Nanobody design against human ENPP4

The target is human ENPP4, a nucleotide-hydrolysing enzyme of the ectonucleotide pyrophosphatase/phosphodiesterase family.

Target sequence: LPPKLLLVSFDGFRADYLKNYEFPHLQNFIKEGVLVEHVKNVFITKTFPNHYSIVTGLYEESHGIVANSMYDAVTKKHFSDSNDKDPFWWNEAVPIWVTNQLQENRSSAAAMWPGTDVPIHDTISSYFMNYNSSVSFEERLNNITMWLNNSNPPVTFATLYWEEPDASGHKYGPEDKENMSRVLKKIDDLIGDLVQRLKMLGLWENLNVIITSDHGMTQCSQDRLINLDSCIDHSYYTLIDLSPVAAILPKINRTEVYNKLKNCSPHMNVYLKEDIPNRFYYQHNDRIQPIILVADEGWTIVLNESSQKLGDHGYDNSLPSMHPFLAAHGPAFHKGYKHSTINIVDIYPMMCHILGLKPHPNNGTFGHTKCLLVDQWCI

Starting nanobody (VHH): EVQLVESGGGVVQPGRSLRLSCAASGFTFSRYAMYWVRQAPGKGLEWIGNIYHSGSTYYNPSLKSLVTISRDDSTNTLYLQMNSLRAEDTAIYYCARDYWGEARTSFFDYWGKGTLVTVSS

Predicted structure:
């Protein structure tokens, strides 16, 4: 039988929540599997880019989903959460579910993972749900387990996405112990339900399961605002994205816009596209705007207003607060092993290995994850 | 202070058309993408469509042939034109302001109070 893999994301699950809150069900999952304590994600540390990086192994500049908000000046196309289904945006890479289901006698299933309801290279996930935030975790899990258990050709790769704790992290901030404890307890209960359902259906022993996330969350404050309108007249540029990485399309000479912005705040870095630090791997795509503004951790770029967010992400990917974790269990994985750090792009070649797929060219390094796997020489 | 006020709702017969308005104040309306969403009785929120500062519009595919979104930046007003109304279009209709750069959180930073549309035969 072909190996099977379920990839689960809980959006905005900051790595150190594991140390700071109680997770009896997740801790049991980890005890019988593996944990990677920090996953260094890609810049910018936003939802769509990092979810696509997990499934393509590519930096954002290479897979083309460079932010949650994008604009193409030539075609006048916009990309956003509510407008994410045009294949134009997704076609610069081939995600693992496409590669998987093109193999003989294999199919892929998806419950809400970003991009899985889009026909990418004219190929949509064999089984999928159209995105709808009102669909409960239980219903998402019911569909995934039904497809894993009852499909012909068999589903060998499945994805499952859940919006928490990201939504609550924005609302309350990660430092709100009372509210975040309640939210994280609910998530741990959902993980318990997931494991119990897989056991009850006879899937648990032969299914590899990865539980991970796209990014963390940092605390914001009304004391840490950068008022963009106090630095530059809004008529000089088109704003494509605002905070914490603003994307600026100049309407006048780019150097003139840059000069108006460069001294705006000591808590914000202003980059011409060619000057974006090489360590971000965030330069070589036309969807990256000519000027970006990168706020310091915990700072919010605003348009002469207060901010409604108490927590945010999108900051420099070197920040530990931006890092998620990865846990995994199944026949491919060791039992009781902890690993300190991998890069988020490393998940893709590992998954390809588990599934017996030839990876497309990518930025991941298989060697970074081989110690998680029972079939590899770790030393 | 940001305010969004919807109007134009009411009782309408099936097959008729209706135009909803959303008056915006307290912010530079022309800089923001604006959204229409609705909530039918006993159901969750349903995205209808949006319009960007550029004038570009995007629609829920199931509604695309039935609705048109427009904006008038000189009067700070957002519009939803609905045609060939059906009983299933009965809902509270909200306008909302985009919260820059968010994904999958269903978080708009400001909402109107909504306007009720009842389509009854």
């Amino acid at each position: 039988l072909p190996p099977k893999l379920l990839l689960v994301s809980f959006d905005g699950f900051r790595a150190d929540y594991l140390k700071n809150y109680e997770f009896p069900h997740l801790q049991n999952f980890i005890k019988e599997g593996v944990l990677v304590e920090h996953v260094k994600n890609v810049f910018i540390t936003k939802t769509f880019p990092n979810h696509y990086s997990i499934v393509t192994g590519l930096y954002e500049e290479s897979h083309g989903i460079v932010a949650n908000s994008m604009y193409d000046a030539v075609t006048k196309k916009h990309f956003s959460d509510s407008n994410d289904k045009d294949p134009f945006w997704w076609n610069e890479a081939v995600p693992i579910w496409v590669t998987n289901q093109l193999q003989e006698n294999r199919s892929s299933a998806a419950a809400m993972w970003p991009g899985t309801d889009v026909p990418i290279h004219d190929t949509i996930s064999s089984y999928f749900m159209n995105y709808n935030s009102s669909v409960s975790f239980e219903e998402r899990l019911n569909n995934i387990t039904m497809w894993l258990n009852n499909s012909n050709p068999p589903v060998t790769f499945a994805t499952l996405y859940w919006e928490e704790p990201d939504a609550s992290g924005h609302k309350y901030g990660p430092e709100d112990k009372e509210n975040m404890s309640r939210v994280l307890k609910k998530i741990d209960d959902l993980i318990g339900d997931l494991v119990q359902r897989l056991k009850m259906l006879g899937l648990w022993e032969n299914l590899n399961v990865i539980i991970t996330s796209d990014h963390g969350m940092t605390q914001c404050s009304q004391d840490r605002l950068i008022n963009l309108d106090s630095c530059i007249d809004h008529s000089y540029y088109t704003l494509i994205d605002l905070s914490p990485v603003a994307a600026i399309l100049p309407k006048i000479n780019r150097t003139e816009v840059y000069n108006k912005l460069k001294n705006c705040s000591p808590h914000m870095n202003v980059y011409l596209k060619e000057d974006i630090p090489n360590r971000f791997y965030y330069q070589h795509n036309d969807r990256i705007q000519p000027i970006i503004l990168v706020a310091d951790e915990g700072w919010t770029i605003v348009l002469n207003e207060s901010s409604q967010k108490l927590g945010d992400h999108g900051y420099d990917n070197s920040l530990p607060s931006m890092h998620p974790f990865l846990a995994a269990h199944g026949p491919a994985f060791h039992k009781g092993y902890k690993h300190s750090t991998i890069n988020i792009v490393d998940i893709y070649p590992m998954m390809c290995h588990i599934l017996g797929l030839k990876p497309h060219p990518n930025n991941g390094t298989f060697g970074h994850t081989k110690c998680l796997l029972v079939d590899q020489w770790c030393i | 202070e940001v305010q969004l006020v919807e109007s134009g709702g009411g009782v309408v017969q099936p097959g008729r058309s209706l135009r909803l308005s959303c008056a915006a104040s307290g912010f530079t309306f022309s800089r923001y993408a604006m959204y229409w969403v609705r909530q039918a009785p006993g159901k969750g929120l349903e995205w209808i469509g949006n319009i960007y500062h550029s004038g570009s519009t995007y629609y829920n595919p199931s509604l695309k042939s039935l609705v048109t979104i427009s904006r008038d930046d000189s009067t700070n007003t957002l519009y939803l034109q609905m045609n060939s109304l059906r009983a299933e279009d009965t809902a509270i209709y909200y306008c909302a302001r985009d919260y820059w750069g968010e994904a999958r959180t269903s978080f708009f930073d400001y909402w109107g109070k909504g306007t009720l549309v009842t389509v009854s035969s």

The site centres on a pocket where target F48, Y131 and Y161 lie among the acidic D81, D84, E163 and D166. It is bordered by the target's strand from Y237 to D241, a loop carrying E305, Q308 and K309, and a polar stretch from K76 to N83. The binder's CDR3 reaches into the pocket, while its CDR2 lies along the polar stretch. Numbering is sequential along each chain and follows no antibody scheme. All structures and binding outcomes here are computed, not measured.

Round 1 makes Y35H in CDR1 and S106E in CDR3, and predicted affinity increases. Binder Y35 hydrogen-bonds to target S80 and S82, whereas the smaller H35 only grazes S82. Position 106 trades a marginal contact with target S133 for equally marginal ones with H170 and K309. The contacts do not explain the gain, though histidine may fit more easily beside the polar stretch. Both changes enter the working design.

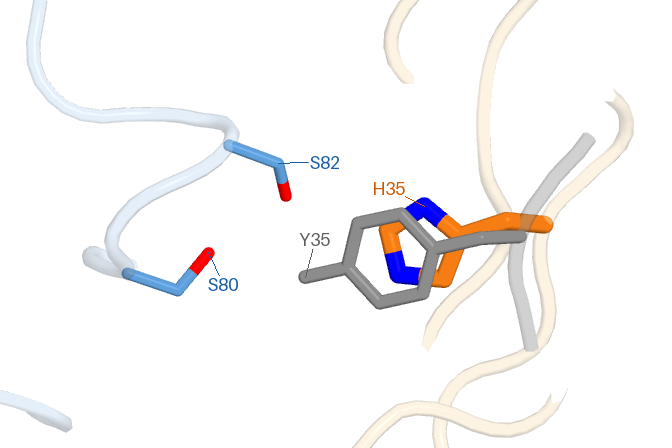
Y35H beside target S80 and S82, with the old side chain in gray, the new one in orange and target residues in blue. In every panel, a dashed line is a polar contact in that particular model; the discussion ignores those that don't recur across predictions.

Round 2 combines T105E and E106S in CDR3, and the modelled interface improves slightly. Binder T105 hydrogen-bonds to target D166; E105 loses that bond and brings a like charge near target E163. The restored S106, however, hydrogen-bonds to target D81, which may outweigh the cost. Both changes are carried forward.

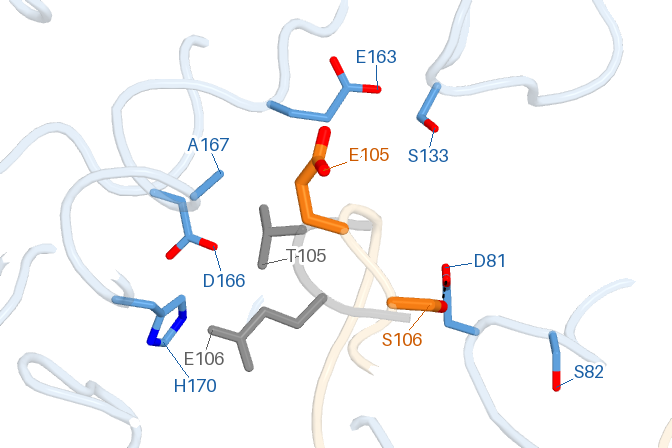
T105E and E106S with target D81, S82, S133, E163, D166, A167 and H170.

In round 3, Y52S and S56E in CDR2 have a negative predicted effect. Binder Y52 rests against target H78 and hydrogen-bonds to S80, while the short serine makes no lasting contact. Binder S56 bonds to the backbone of target K76, but E56 merely brushes H78 and N83. Either loss could loosen the hold on the polar stretch, and neither change is kept.

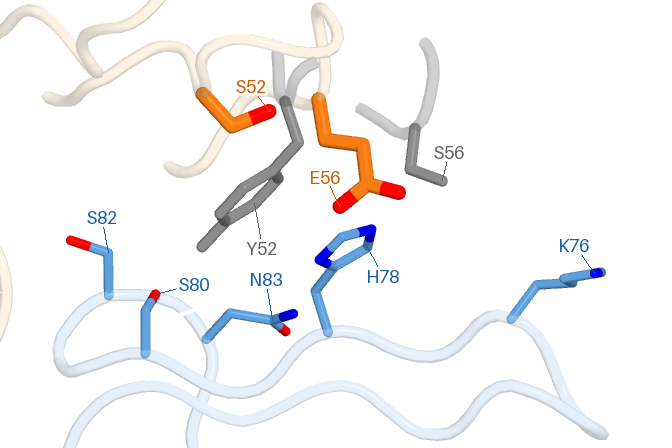
Y52S and S56E with target K76, H78, S80, S82 and N83.

Round 4 brings D98Q and E105T to CDR3, and the result is slightly superior by the score. Binder D98 has no stable contact, and Q98 only skims target S80. T105 sits against target E163 without the glutamate's like charge, and elsewhere binder E102 gains a salt bridge to target K46. Shedding negative charge near an acidic pocket is a plausible benefit. The working design takes both changes.

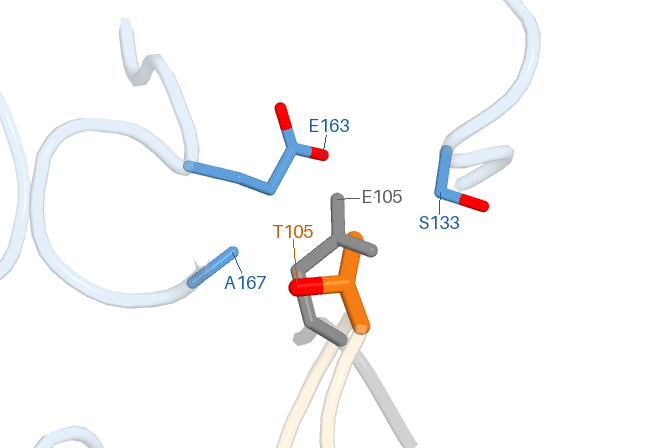
E105T with target S133, E163 and A167.

With Q98D and Y99I in CDR3, round 5 is expected to give a weaker binder. The ring of binder Y99 lies against target K309, whereas neither I99 nor D98 holds a contact. Binder E102 also stops packing against that lysine. A flat aromatic ring probably supports the long lysine side chain better than a branched isoleucine does. The pair is dropped.

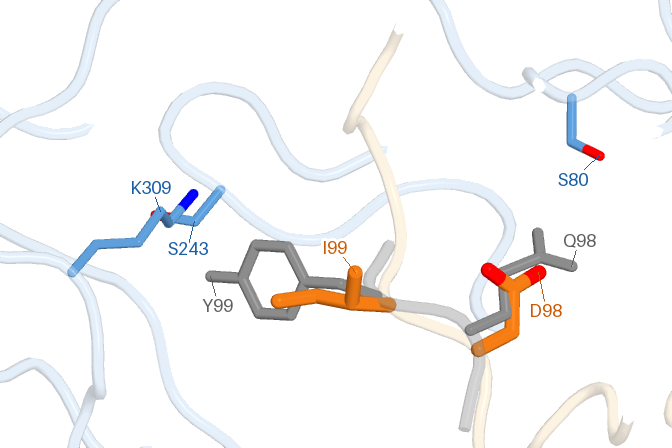
Y99I and Q98D with target S80, S243 and K309.

Round 6 pairs Y52H in CDR2 with Q98D, and the modelled interface deteriorates. Binder H52 still meets target H78 but lacks the tyrosine's hydrogen bonds to target S80 and N83, while position 98 loses its faint touch on S80. This suggests that position 52 needs the reach of the tyrosine hydroxyl as well as a ring. The working design stays as it is.

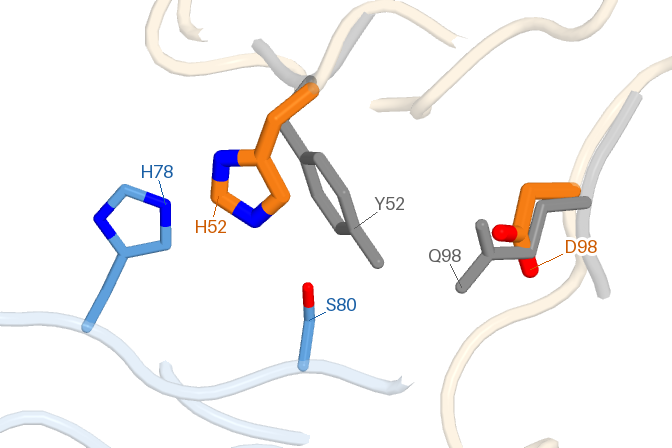
Y52H and Q98D with target H78 and S80, the old binder superimposed on the new pose.

Round 7 tries A33D in CDR1 with Q98D, and predicted affinity decreases sharply. Position 33 has no steady contact before or after, and position 98 only shifts its light touch from target S80 to S82. Binder N50 loses its hydrogen bonds to target S82 and N83, but the contacts hardly account for so large a drop. The added carboxylates may disturb the packing of the binder's own loops. Both are discarded.

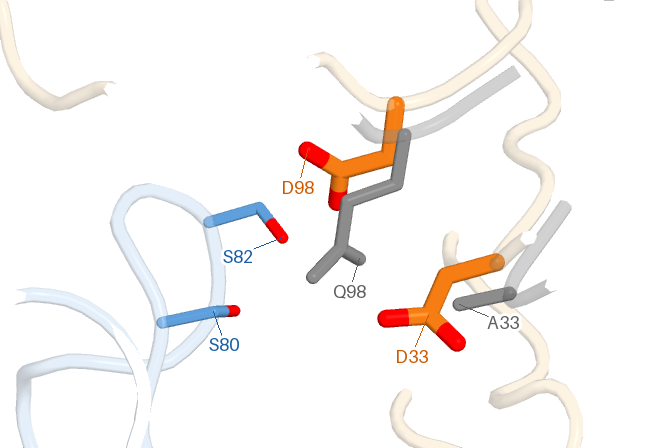
Q98D and A33D with target S80 and S82.

Round 8 introduces H35K in CDR1 and D109L in CDR3, leaving predicted affinity about the same. K35 turns a glancing contact with target S82 into a hydrogen bond, and L109 leans on target K309 where D109 only grazed Q308. Binder N50 again loses its bonds to target S82 and N83, so gains and losses may cancel. Neither change is adopted.

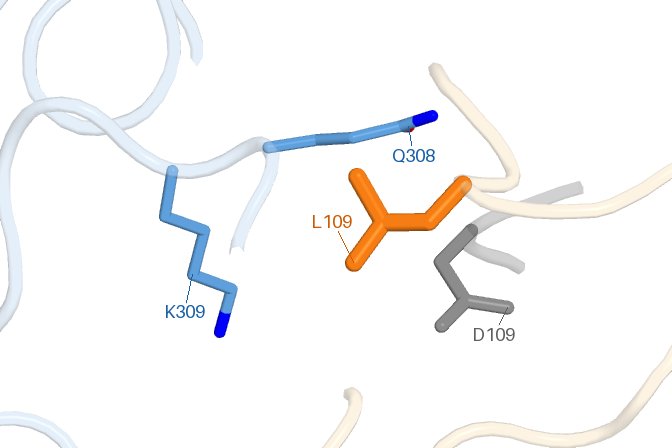
D109L with target Q308 and K309.

In round 9, N50S in CDR2 comes with Q98D, and the predicted effect is neutral. Binder S50 gives up the asparagine's hydrogen bonds to target S82 and N83, and position 98 stays at the margin of the interface. Those bonds appear dispensable, or are offset by new contacts such as binder H53 against target Y71. The working design keeps N50 and Q98.

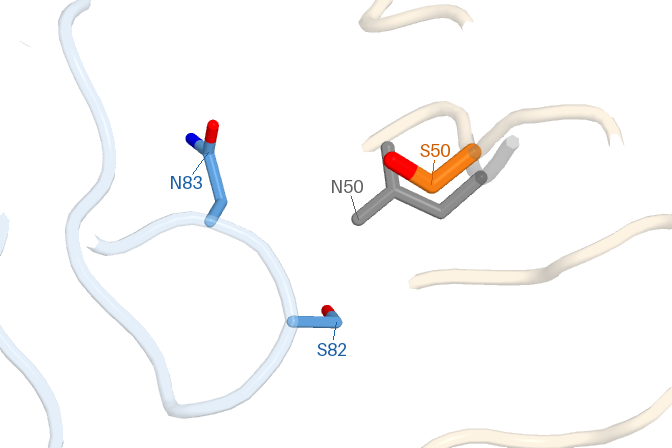
N50S with target S82 and N83.

Round 10 joins S54E in CDR2 to Q98D, and predicted affinity increases slightly. Binder S54 scarcely reaches target H78, whereas the longer glutamate hydrogen-bonds to it; D98 makes no stable contact. Binder W100 also gains a bond to the backbone of target L239 and contact with L303, while binder N50 loses its bonds. A carboxylate is a good partner for histidine and may contribute to the gain. Both changes pass into the working design.

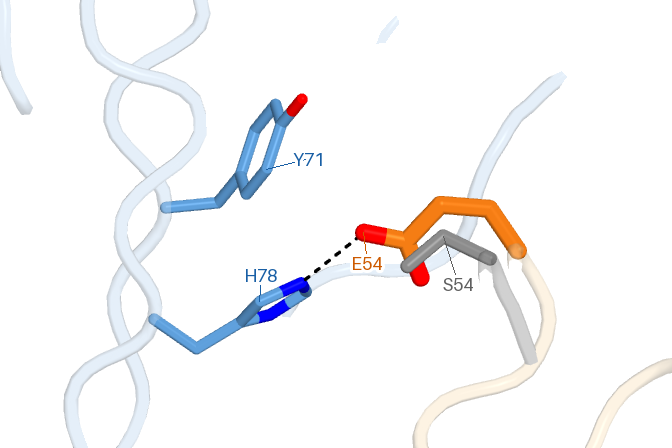
S54E with target Y71 and H78.

Round 11 makes N50Q and E54S in CDR2, and the variant is inferior by the score. Q50 gains a hydrogen bond to target S82, and S54 still bonds to target H78, so the local contacts do not explain the decline. Farther away, binder W100 and G101 lose hydrogen bonds to target L239 and D241, which may mean that CDR3 sits less well. The changes are set aside.

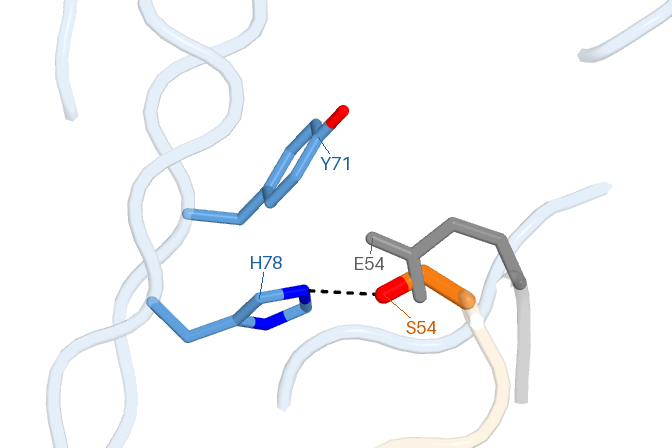
E54S with target Y71 and H78.

After T28D in CDR1 and D98H in CDR3, round 12 is about level by the score. Either residue at binder position 28 only brushes target H234, and H98 adds just a faint contact with target S80. Both positions seem peripheral, and the working design is unchanged.

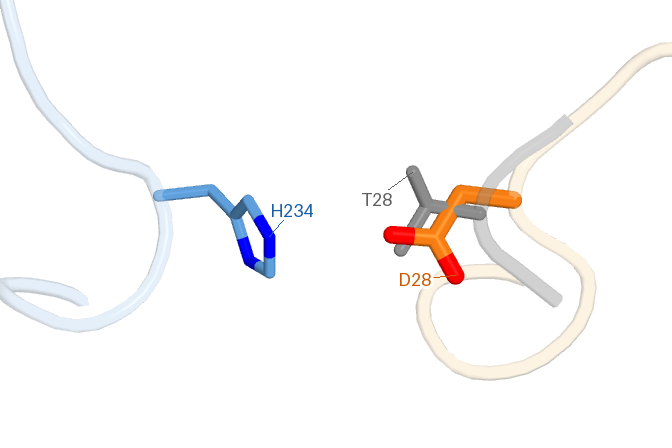
T28D with target H234.

Round 13 places G55D and S56E in CDR2, and the modelled interface deteriorates greatly. Position 55 has no steady contact in either form. E56 hydrogen-bonds to target H78, which S56 only grazed, but binder E54 loses its own bond to that histidine and binder Y58 no longer packs against it. Adjacent acids at 54 to 56 may repel one another, and the turn may need glycine's flexibility. Neither change is retained.

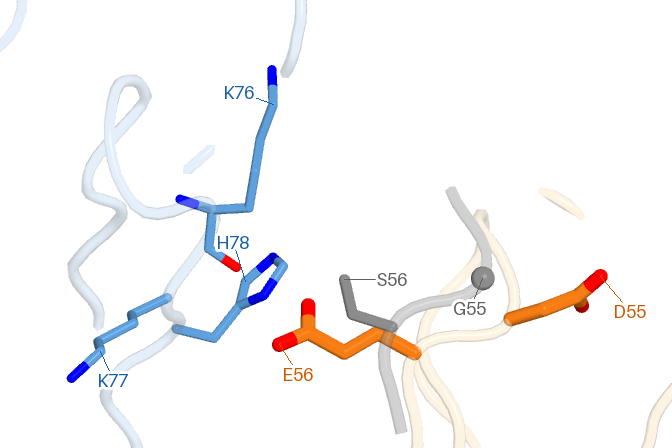
S56E and G55D with target K76, K77 and H78.

Round 14 combines A33H in CDR1 with E54S, and the design is expected to be a much weaker binder. H33, like alanine, makes no lasting target contact, while S54 loses the bond to target H78 and binder W100 loses its bond to target L239. The drop exceeds that of round 11, which shares E54S, hinting that position 33 has little room for a larger side chain. The pair is rejected.

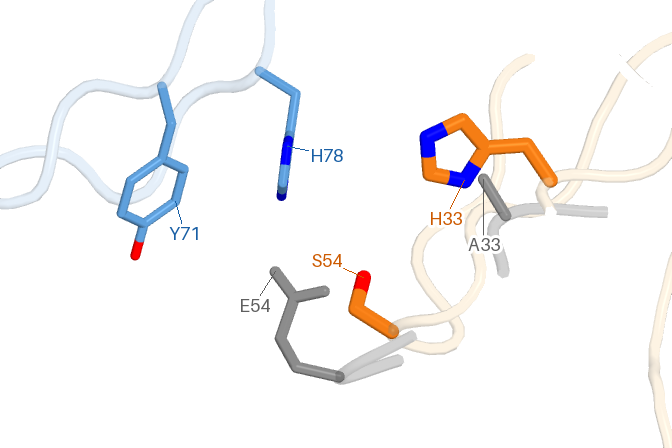
E54S and A33H with target Y71 and H78.

In round 15, E54S accompanies S106A in CDR3, and the predicted effect is negative. S54 keeps a hydrogen bond to target H78, and neither residue at 106 has a stable contact, so the changed positions reveal little. Binder Y58 loses its packing and backbone bond with target H78, and binder W100 its bond to target L239, perhaps through a small shift in pose. The working design stands.

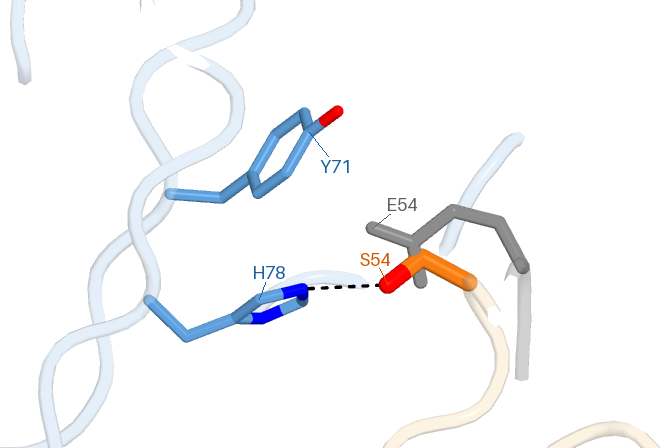
E54S beside target Y71 and H78.

The best design is that of round 10. It differs from the start only by Y35H and S54E, yet is far superior by the score, and its interface is predicted with confidence.

Final sequence: EVQLVESGGGVVQPGRSLRLSCAASGFTFSRYAMHWVRQAPGKGLEWIGNIYHEGSTYYNPSLKSLVTISRDDSTNTLYLQMNSLRAEDTAIYYCARDYWGEARTSFFDYWGKGTLVTVSS

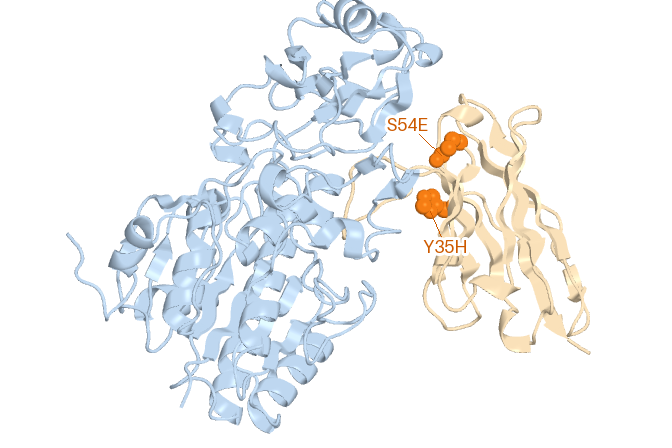
The whole final complex, with the target in pale blue, the binder in pale orange and the side chains of Y35H and S54E as orange spheres.

The predictions favor a binder whose CDR3 fills the pocket. A large aromatic, W100, covers target L239 to L242, the small G101 and A103 fit against target K46 to F48 and N68, and the basic R104 meets the aromatic lining while forming salt bridges with target D81 and D84. Binder R31, R97 and E102 pair with target D229, E305 and K309 respectively. None of these binder positions is varied, so their importance is inferred from contacts alone.

Among the varied positions, the predictions favor tyrosine at 52 against target H78 and S80, tyrosine at 99 against target K309, and glutamate at 54, which joins binder Y58 around target H78. Histidine appears preferable to tyrosine at 35, with lysine a possible alternative, while 28 and 98 look tolerant. The predictions argue against enlarging A33, shortening Y52 or adding acids at 55 and 56. Because the changes come in pairs, each of these single-position preferences remains an inference.